# Minibinder mutants against a THUMP domain-containing protein

The target was a THUMP domain-containing protein from Pyrodictiaceae.

Target sequence: MATEDVPRYRLFNLIVAHEPGYNSMRKALREIESIIGRARLFDAPRSLLLLKVEDPYDAVKRIAREVSDDSVILRAVPIDLEVSPYVDYVAAAVKDLLKSKASENTRFAIRLEGKLYNRETGKLLHKREAIEAIAEDIDLPVDLDNPDILVLIKVVRVHRSLGYAAVMVAPPCAIYSRAHHKRGVCI

Starting binder sequence: QSFLSPLERAVYRQLVRRAYRDVFDGDSGSGASGRYSEADLDRMDLSPRARRLLKRYIAILNARARQ

Nothing was measured in the lab, so every structure and outcome below is a computer prediction.

## Binder helices 1 and 3

The binder change p.Arg9Val was a probable impairment to binding, compared with the starting design. In helix 1, Arg9 had formed a salt bridge with target Asp139 and a hydrogen bond to the backbone of target Glu136. Valine's short, nonpolar side chain can do neither, which may explain why the mutant could not be placed reliably on the target. The starting design remained the template, meaning the best design so far, on which each mutant was built.

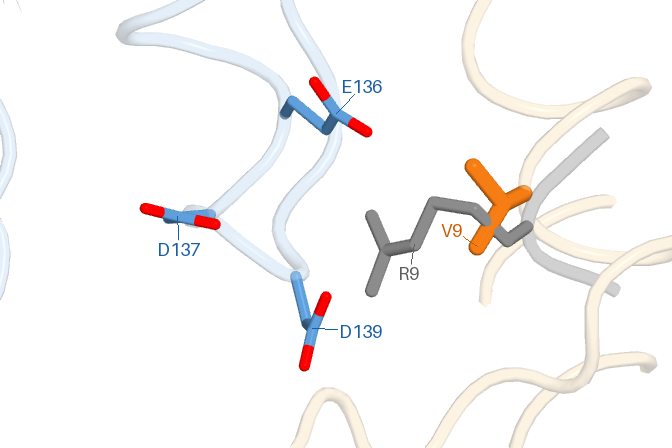
Binder change p.Arg9Val near target Glu136, Asp137 and Asp139, with the old side chain in gray, the new one in orange and target residues in blue. Only one of the repeated predictions is pictured each time, with dashes for its possible hydrogen bonds; the description keeps to bonds found in a majority of the models.

Against the template, p.Phe24Met was predicted to bind more weakly. Phe24, also in helix 1, had rested against Lys127, Arg128 and Ile131 on a target helix. The methionine mutant gave no trustworthy bound structure and was dropped. Methionine is hydrophobic too, but its flexible chain may have been a poor substitute for a broad, rigid ring.

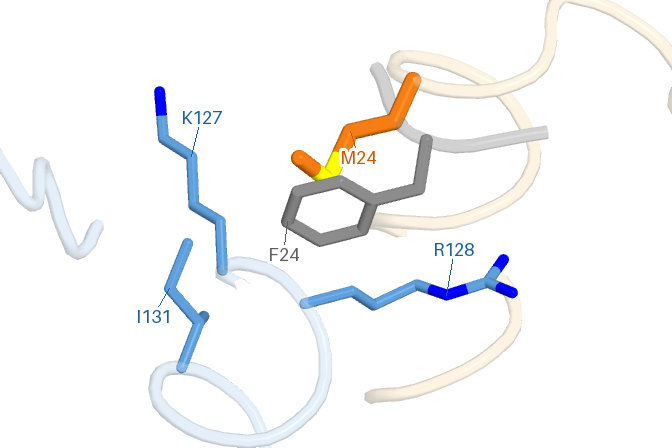
Binder change p.Phe24Met beside target Lys127, Arg128 and Ile131.

Predicted affinity was reduced after p.Tyr12Asp. The helix 1 tyrosine had hydrogen-bonded to the target backbone at Ala135, Asp139 and Leu140 while lying against Glu136 and Asp139. With aspartate, the binding arrangement became uncertain, and the change was discarded. It probably both removed the ring's contacts and brought a negative charge into an already acidic patch.

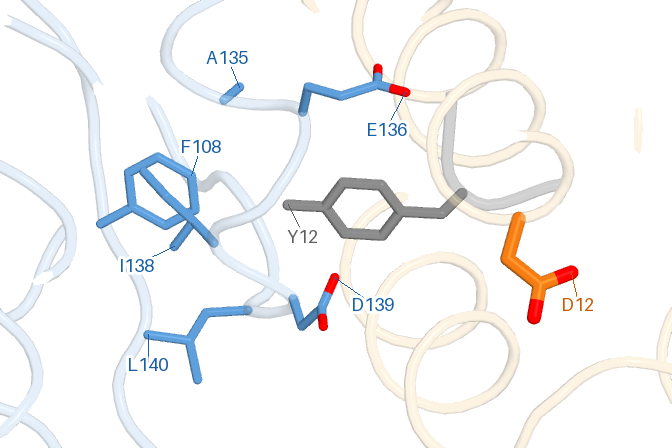
The p.Tyr12Asp mutant laid onto the earlier design's pose, near target Ala135, Glu136, Asp139 and Leu140.

The p.Arg56Gln mutant was expected to bind about as tightly as the template. In helix 3, Arg56 had hydrogen-bonded to the backbone of target Glu104 and touched Asn105. Glutamine bonded to the Asn105 backbone instead and leaned on Pro141, while binder Arg52 gained a salt bridge with Glu104. One set of polar contacts seemed to stand in for another, and the template kept Arg56.

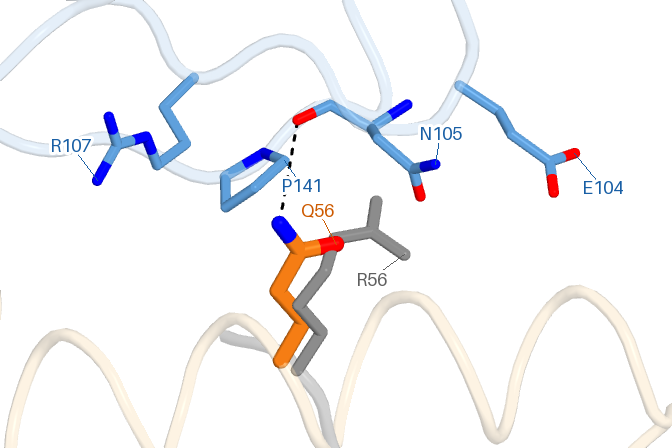
Binder change p.Arg56Gln with target Glu104, Asn105, Arg107 and Pro141.

With p.Phe24Leu, predicted binding suffered. The phenylalanine's contacts with target Lys127, Arg128 and Ile131 gave way to a complex too uncertain to interpret, and the template stood. Like methionine, leucine preserved hydrophobicity without the ring, suggesting that size and flat shape mattered here as well.

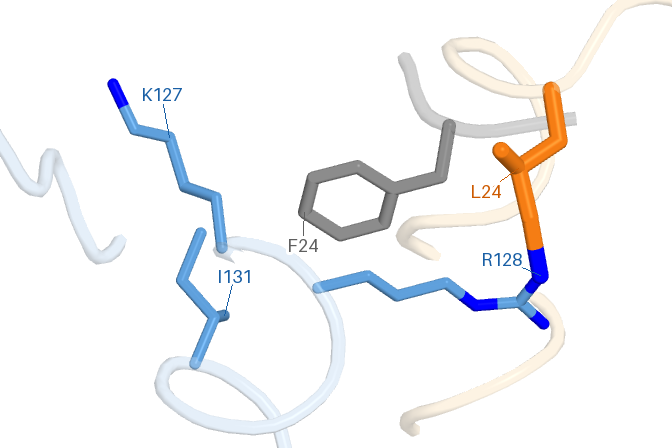
Binder change p.Phe24Leu next to target Lys127, Arg128 and Ile131.

## Helix 1 and the N-terminal loop

Relative to the template, p.Tyr12His made a better binder in the prediction. Histidine stayed against target Glu136 and replaced the tyrosine's backbone hydrogen bonds with one to Ile138. Binder Val16 picked up contact with Glu136, and binder Arg52 formed a salt bridge with Glu104. The smaller ring may have fitted this stretch of backbone more comfortably while still donating a hydrogen bond, which charged aspartate could not do.

Binder Arg9 meanwhile lost its bonds to target Glu136 and Asp139, so those particular bonds were apparently dispensable in this setting. The mutant became the template.

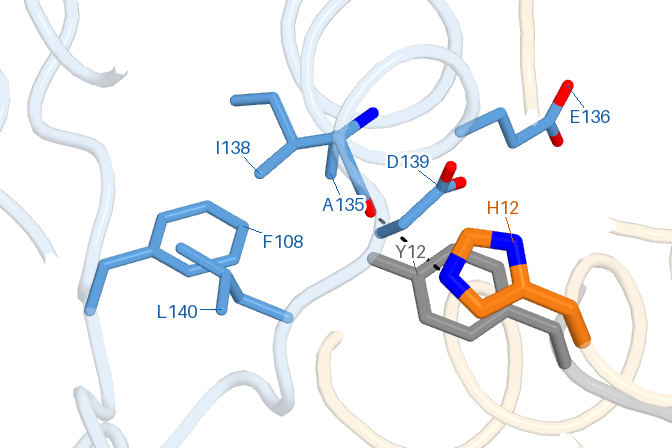
Binder change p.Tyr12His among target Ala135, Glu136, Ile138, Asp139 and Leu140.

The p.Arg21Ser change was a probable improvement in binding to the target. Arg21, in helix 1, had made no consistent contact, and serine only grazed target Arg128. Binder Ser2 also lost its hydrogen bond to target Asp139. These contacts did not explain the gain, although removing a positive charge near Arg128 may have eased repulsion. Ser21 was carried forward with His12.

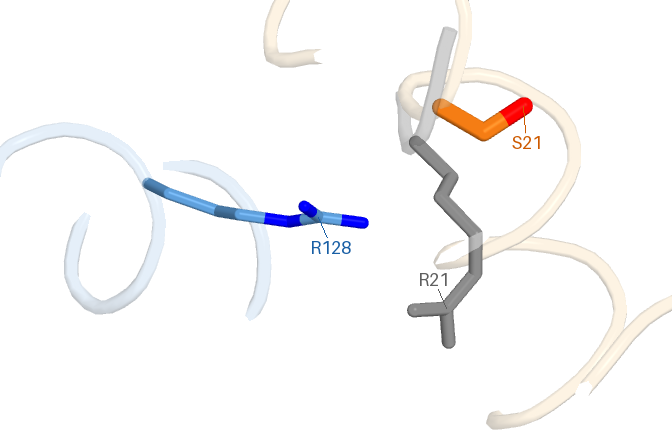
Binder change p.Arg21Ser near target Arg128.

Compared with this template, p.Ser5Asn was computed to be about equivalent. Neither serine nor asparagine made lasting contact with the target from this position in the N-terminal loop. Exchanging small polar residues away from the binding surface plausibly mattered little, and Ser5 was retained.

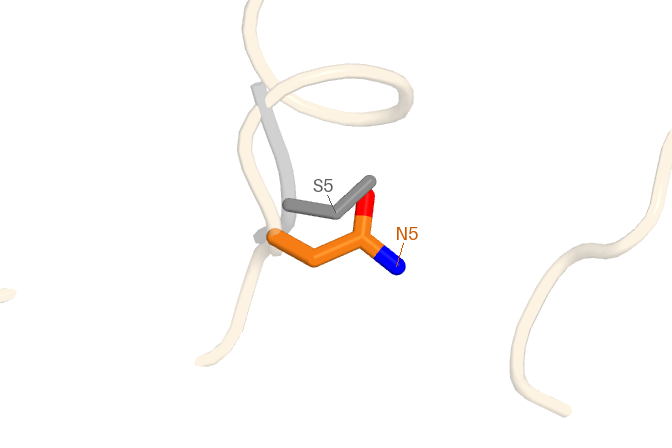
Binder change p.Ser5Asn, with no target residue close enough to be drawn.

## The end of helix 3

Modelled affinity fell sharply after p.Arg64Leu. Arg64 had lain against Leu144 and Asp145 in a target loop and formed a salt bridge with Asp145. The leucine mutant had no dependable placement and was set aside. Leucine could offer nonpolar contact but nothing to pair with the carboxylate, so the missing charge was a likely cause.

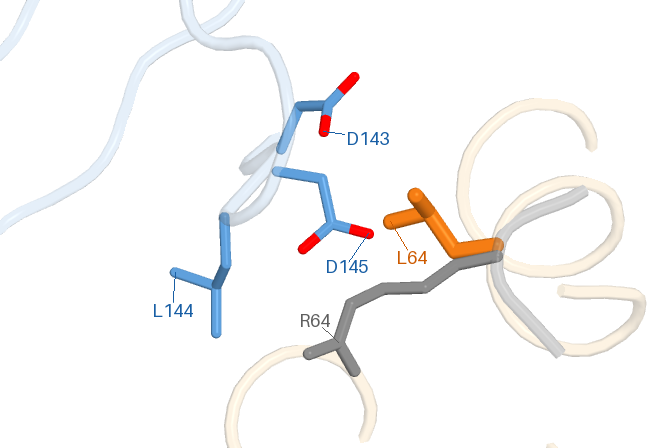
Binder change p.Arg64Leu beside target Asp143, Leu144 and Asp145.

The p.Arg64Trp mutant was predicted to be a much looser binder than the template. Tryptophan still touched target Asp145, but the salt bridge and the contact with Leu144 were gone. New hydrogen bonds to target Asp139, from binder Ser2 and the backbone of binder Phe3, did not make up the difference. Both uncharged replacements thus pointed to a need for positive charge that bulk could not meet, and Arg64 stayed.

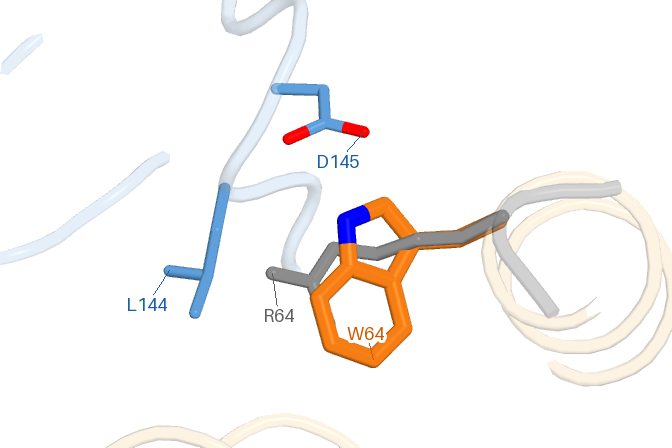
Binder change p.Arg64Trp with target Leu144 and Asp145.

## Side chains facing target Ile131 and Pro141

In the case of p.Phe24Gln, computed binding suffered. Where phenylalanine had covered target Lys127, Arg128 and Ile131, glutamine held no stable contact, although binder Ser2 regained its hydrogen bond to target Asp139. A polar amide probably had little to offer Ile131 or the hydrocarbon stems of the basic residues. Together with methionine and leucine, it argued for the aromatic ring, which was kept.

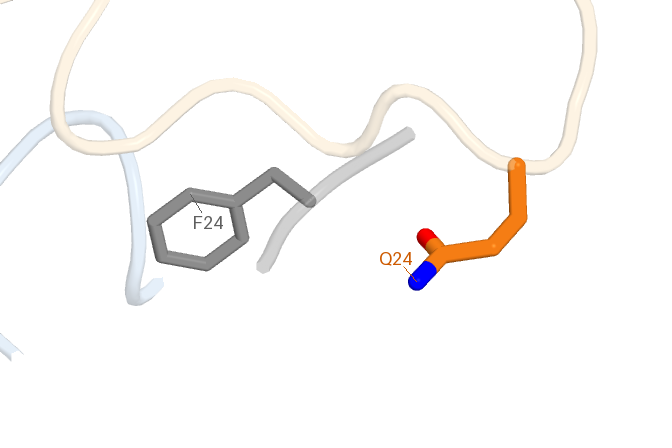
Binder change p.Phe24Gln, with the old binder laid onto the new pose and no target residue close enough to be drawn.

Relative to the template, p.Tyr20Glu made a far poorer binder in the model. From helix 1, Tyr20 had nestled against target Ile131, Val142 and Leu144 and hydrogen-bonded to the backbone of Ile110 in a strand. Glutamate left no credible bound arrangement and was not adopted. It was presumably too short to reach that backbone, and its charge would be costly to bury among hydrophobic residues.

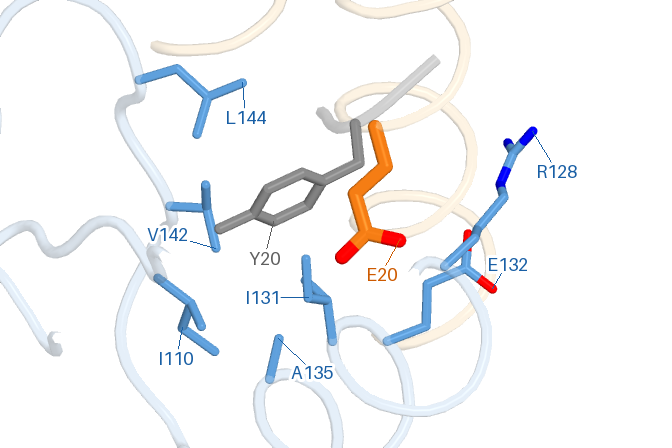
The p.Tyr20Glu mutant laid onto the earlier design's pose, near target Ile110, Ile131, Val142 and Leu144.

For binding to the target, p.Ile60Glu was a probable severe impairment. Ile60, in helix 3, had sat against target Arg107, Pro141 and Asp143. The mutant could not be positioned with confidence, and the template was unchanged. Although Arg107 offered a possible charge partner, lost nonpolar contact and repulsion from Asp143 may have outweighed it.

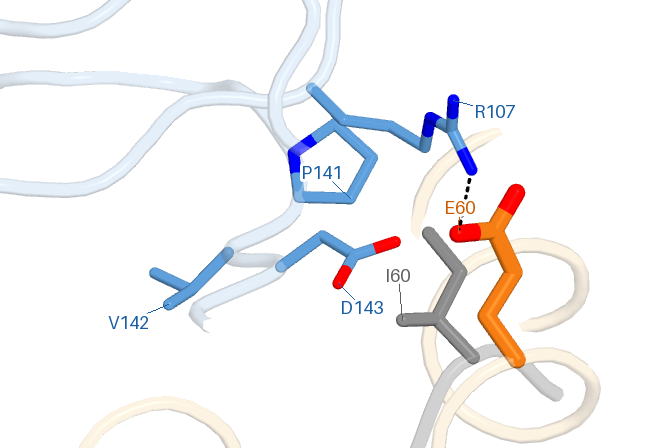
Binder change p.Ile60Glu near target Arg107, Pro141, Val142 and Asp143.

## Along the target surface from Ala135 to Val142

Against the template, p.Phe3Trp was predicted to bind about equally well. Phe3, in the N-terminal loop, had touched target Asp139. Tryptophan kept that contact and added a hydrogen bond to it, while binder Arg17 came close to the like-charged target Arg128. The effects may have cancelled, or a bond from a terminal loop may simply have been worth little. The template kept Phe3.

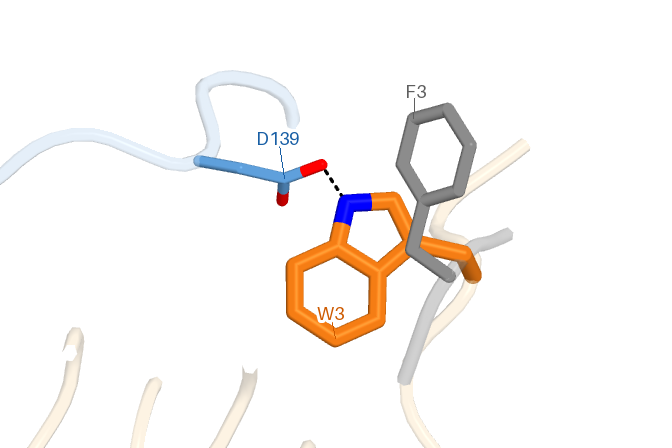
Binder change p.Phe3Trp beside target Asp139.

Predicted affinity improved after p.Tyr57Phe. Both rings lay against target Pro141 and Val142 from helix 3, and the tyrosine hydroxyl had shown no hydrogen bond to the target. Removing it may have spared the cost of burying an unpaired polar group.

Helix 1 contacts shifted too, and may have contributed. Binder His12 gained a hydrogen bond to the backbone of target Leu140. Binder Arg9 came to rest on target Glu136 as His12 and Arg13 stopped packing there, and binder Val16 lost contact with target Glu132. This mutant became the template.

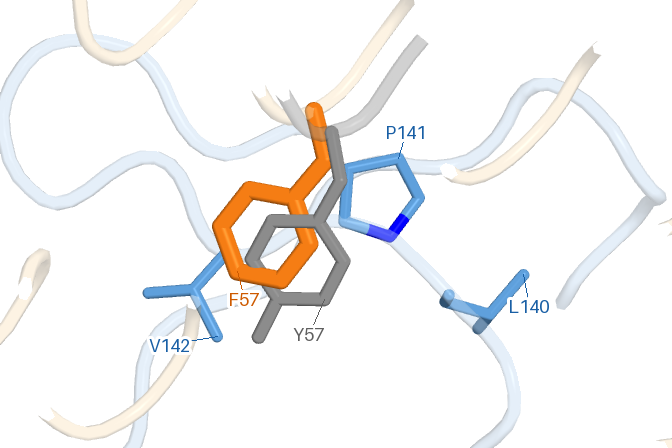
Binder change p.Tyr57Phe with target Leu140, Pro141 and Val142.

The p.Val16Phe mutant was expected to bind more loosely than the template. In helix 1, valine had sat against target Ala135, whereas phenylalanine also reached Ile131, Glu132 and Val142. Binder Phe3 gained contact with target Asp139, and binder Arg56 a hydrogen bond to Asn105. However, binder Arg9, His12 and Phe24 lost their respective contacts with target Glu136, the Ile138 backbone and Lys127. The larger ring probably crowded the site and unsettled its neighbors, so Val16 stayed.

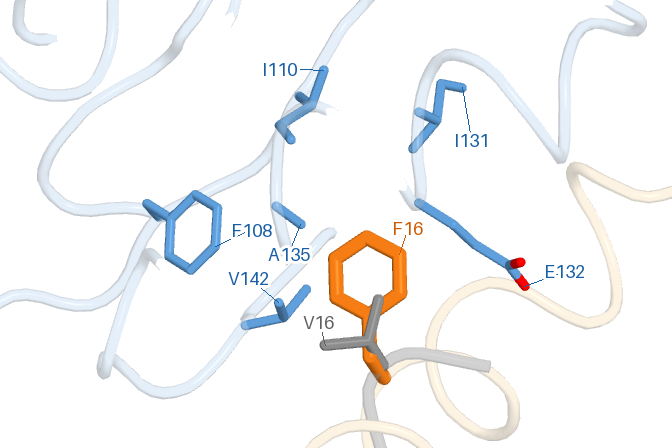
Binder change p.Val16Phe among target Ile131, Glu132, Ala135 and Val142.

## The final design and the target's preferences

The best design overall was p.Tyr12His/p.Arg21Ser/p.Tyr57Phe. It was predicted to bind far better than the starting design, with a confidently modelled interface.

Final binder sequence: QSFLSPLERAVHRQLVRRAYSDVFDGDSGSGASGRYSEADLDRMDLSPRARRLLKRFIAILNARARQ

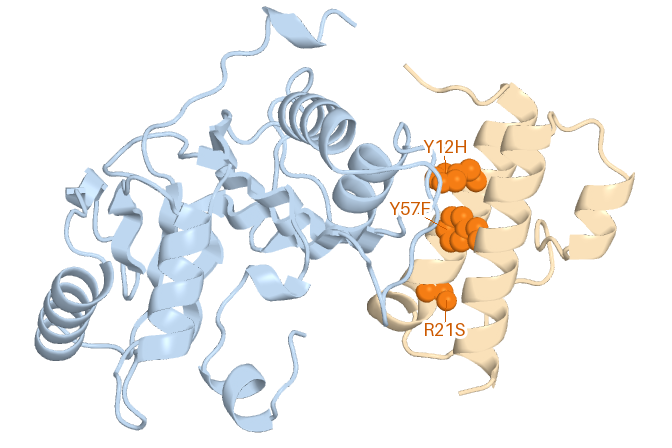
The whole final complex, with the target in pale blue, the binder in pale orange and the side chains that differ from the start as orange spheres.

The predictions favored a hydrophobic center of well-fitted side chains. Binder Tyr20 covered target Ile131, Val142 and Leu144 and bonded to the Ile110 backbone, while Phe24 supplied a ring against target Lys127, Arg128 and Ile131. On helix 3, Phe57 and Ile60 offered nonpolar surfaces to target Pro141. Facing target Ala135, binder position 16 did better with compact valine than with phenylalanine.

Around that center, the predictions favored histidine at binder position 12, bonding to the target backbone at Ile138 and Leu140, and arginines facing acidic residues. Binder Arg64 paired with target Asp145, and Arg9 ended up paired with Asp137. Binder position 21, near target Arg128, did better with small, neutral serine, while positions 3, 5 and 56 tolerated the single replacement tried at each.

The changes to avoid, according to the predictions, were acidic residues at binder positions 12, 20 and 60, nonaromatic residues at 24, extra bulk at 16, and hydrophobic replacements for the arginines at 9 and 64.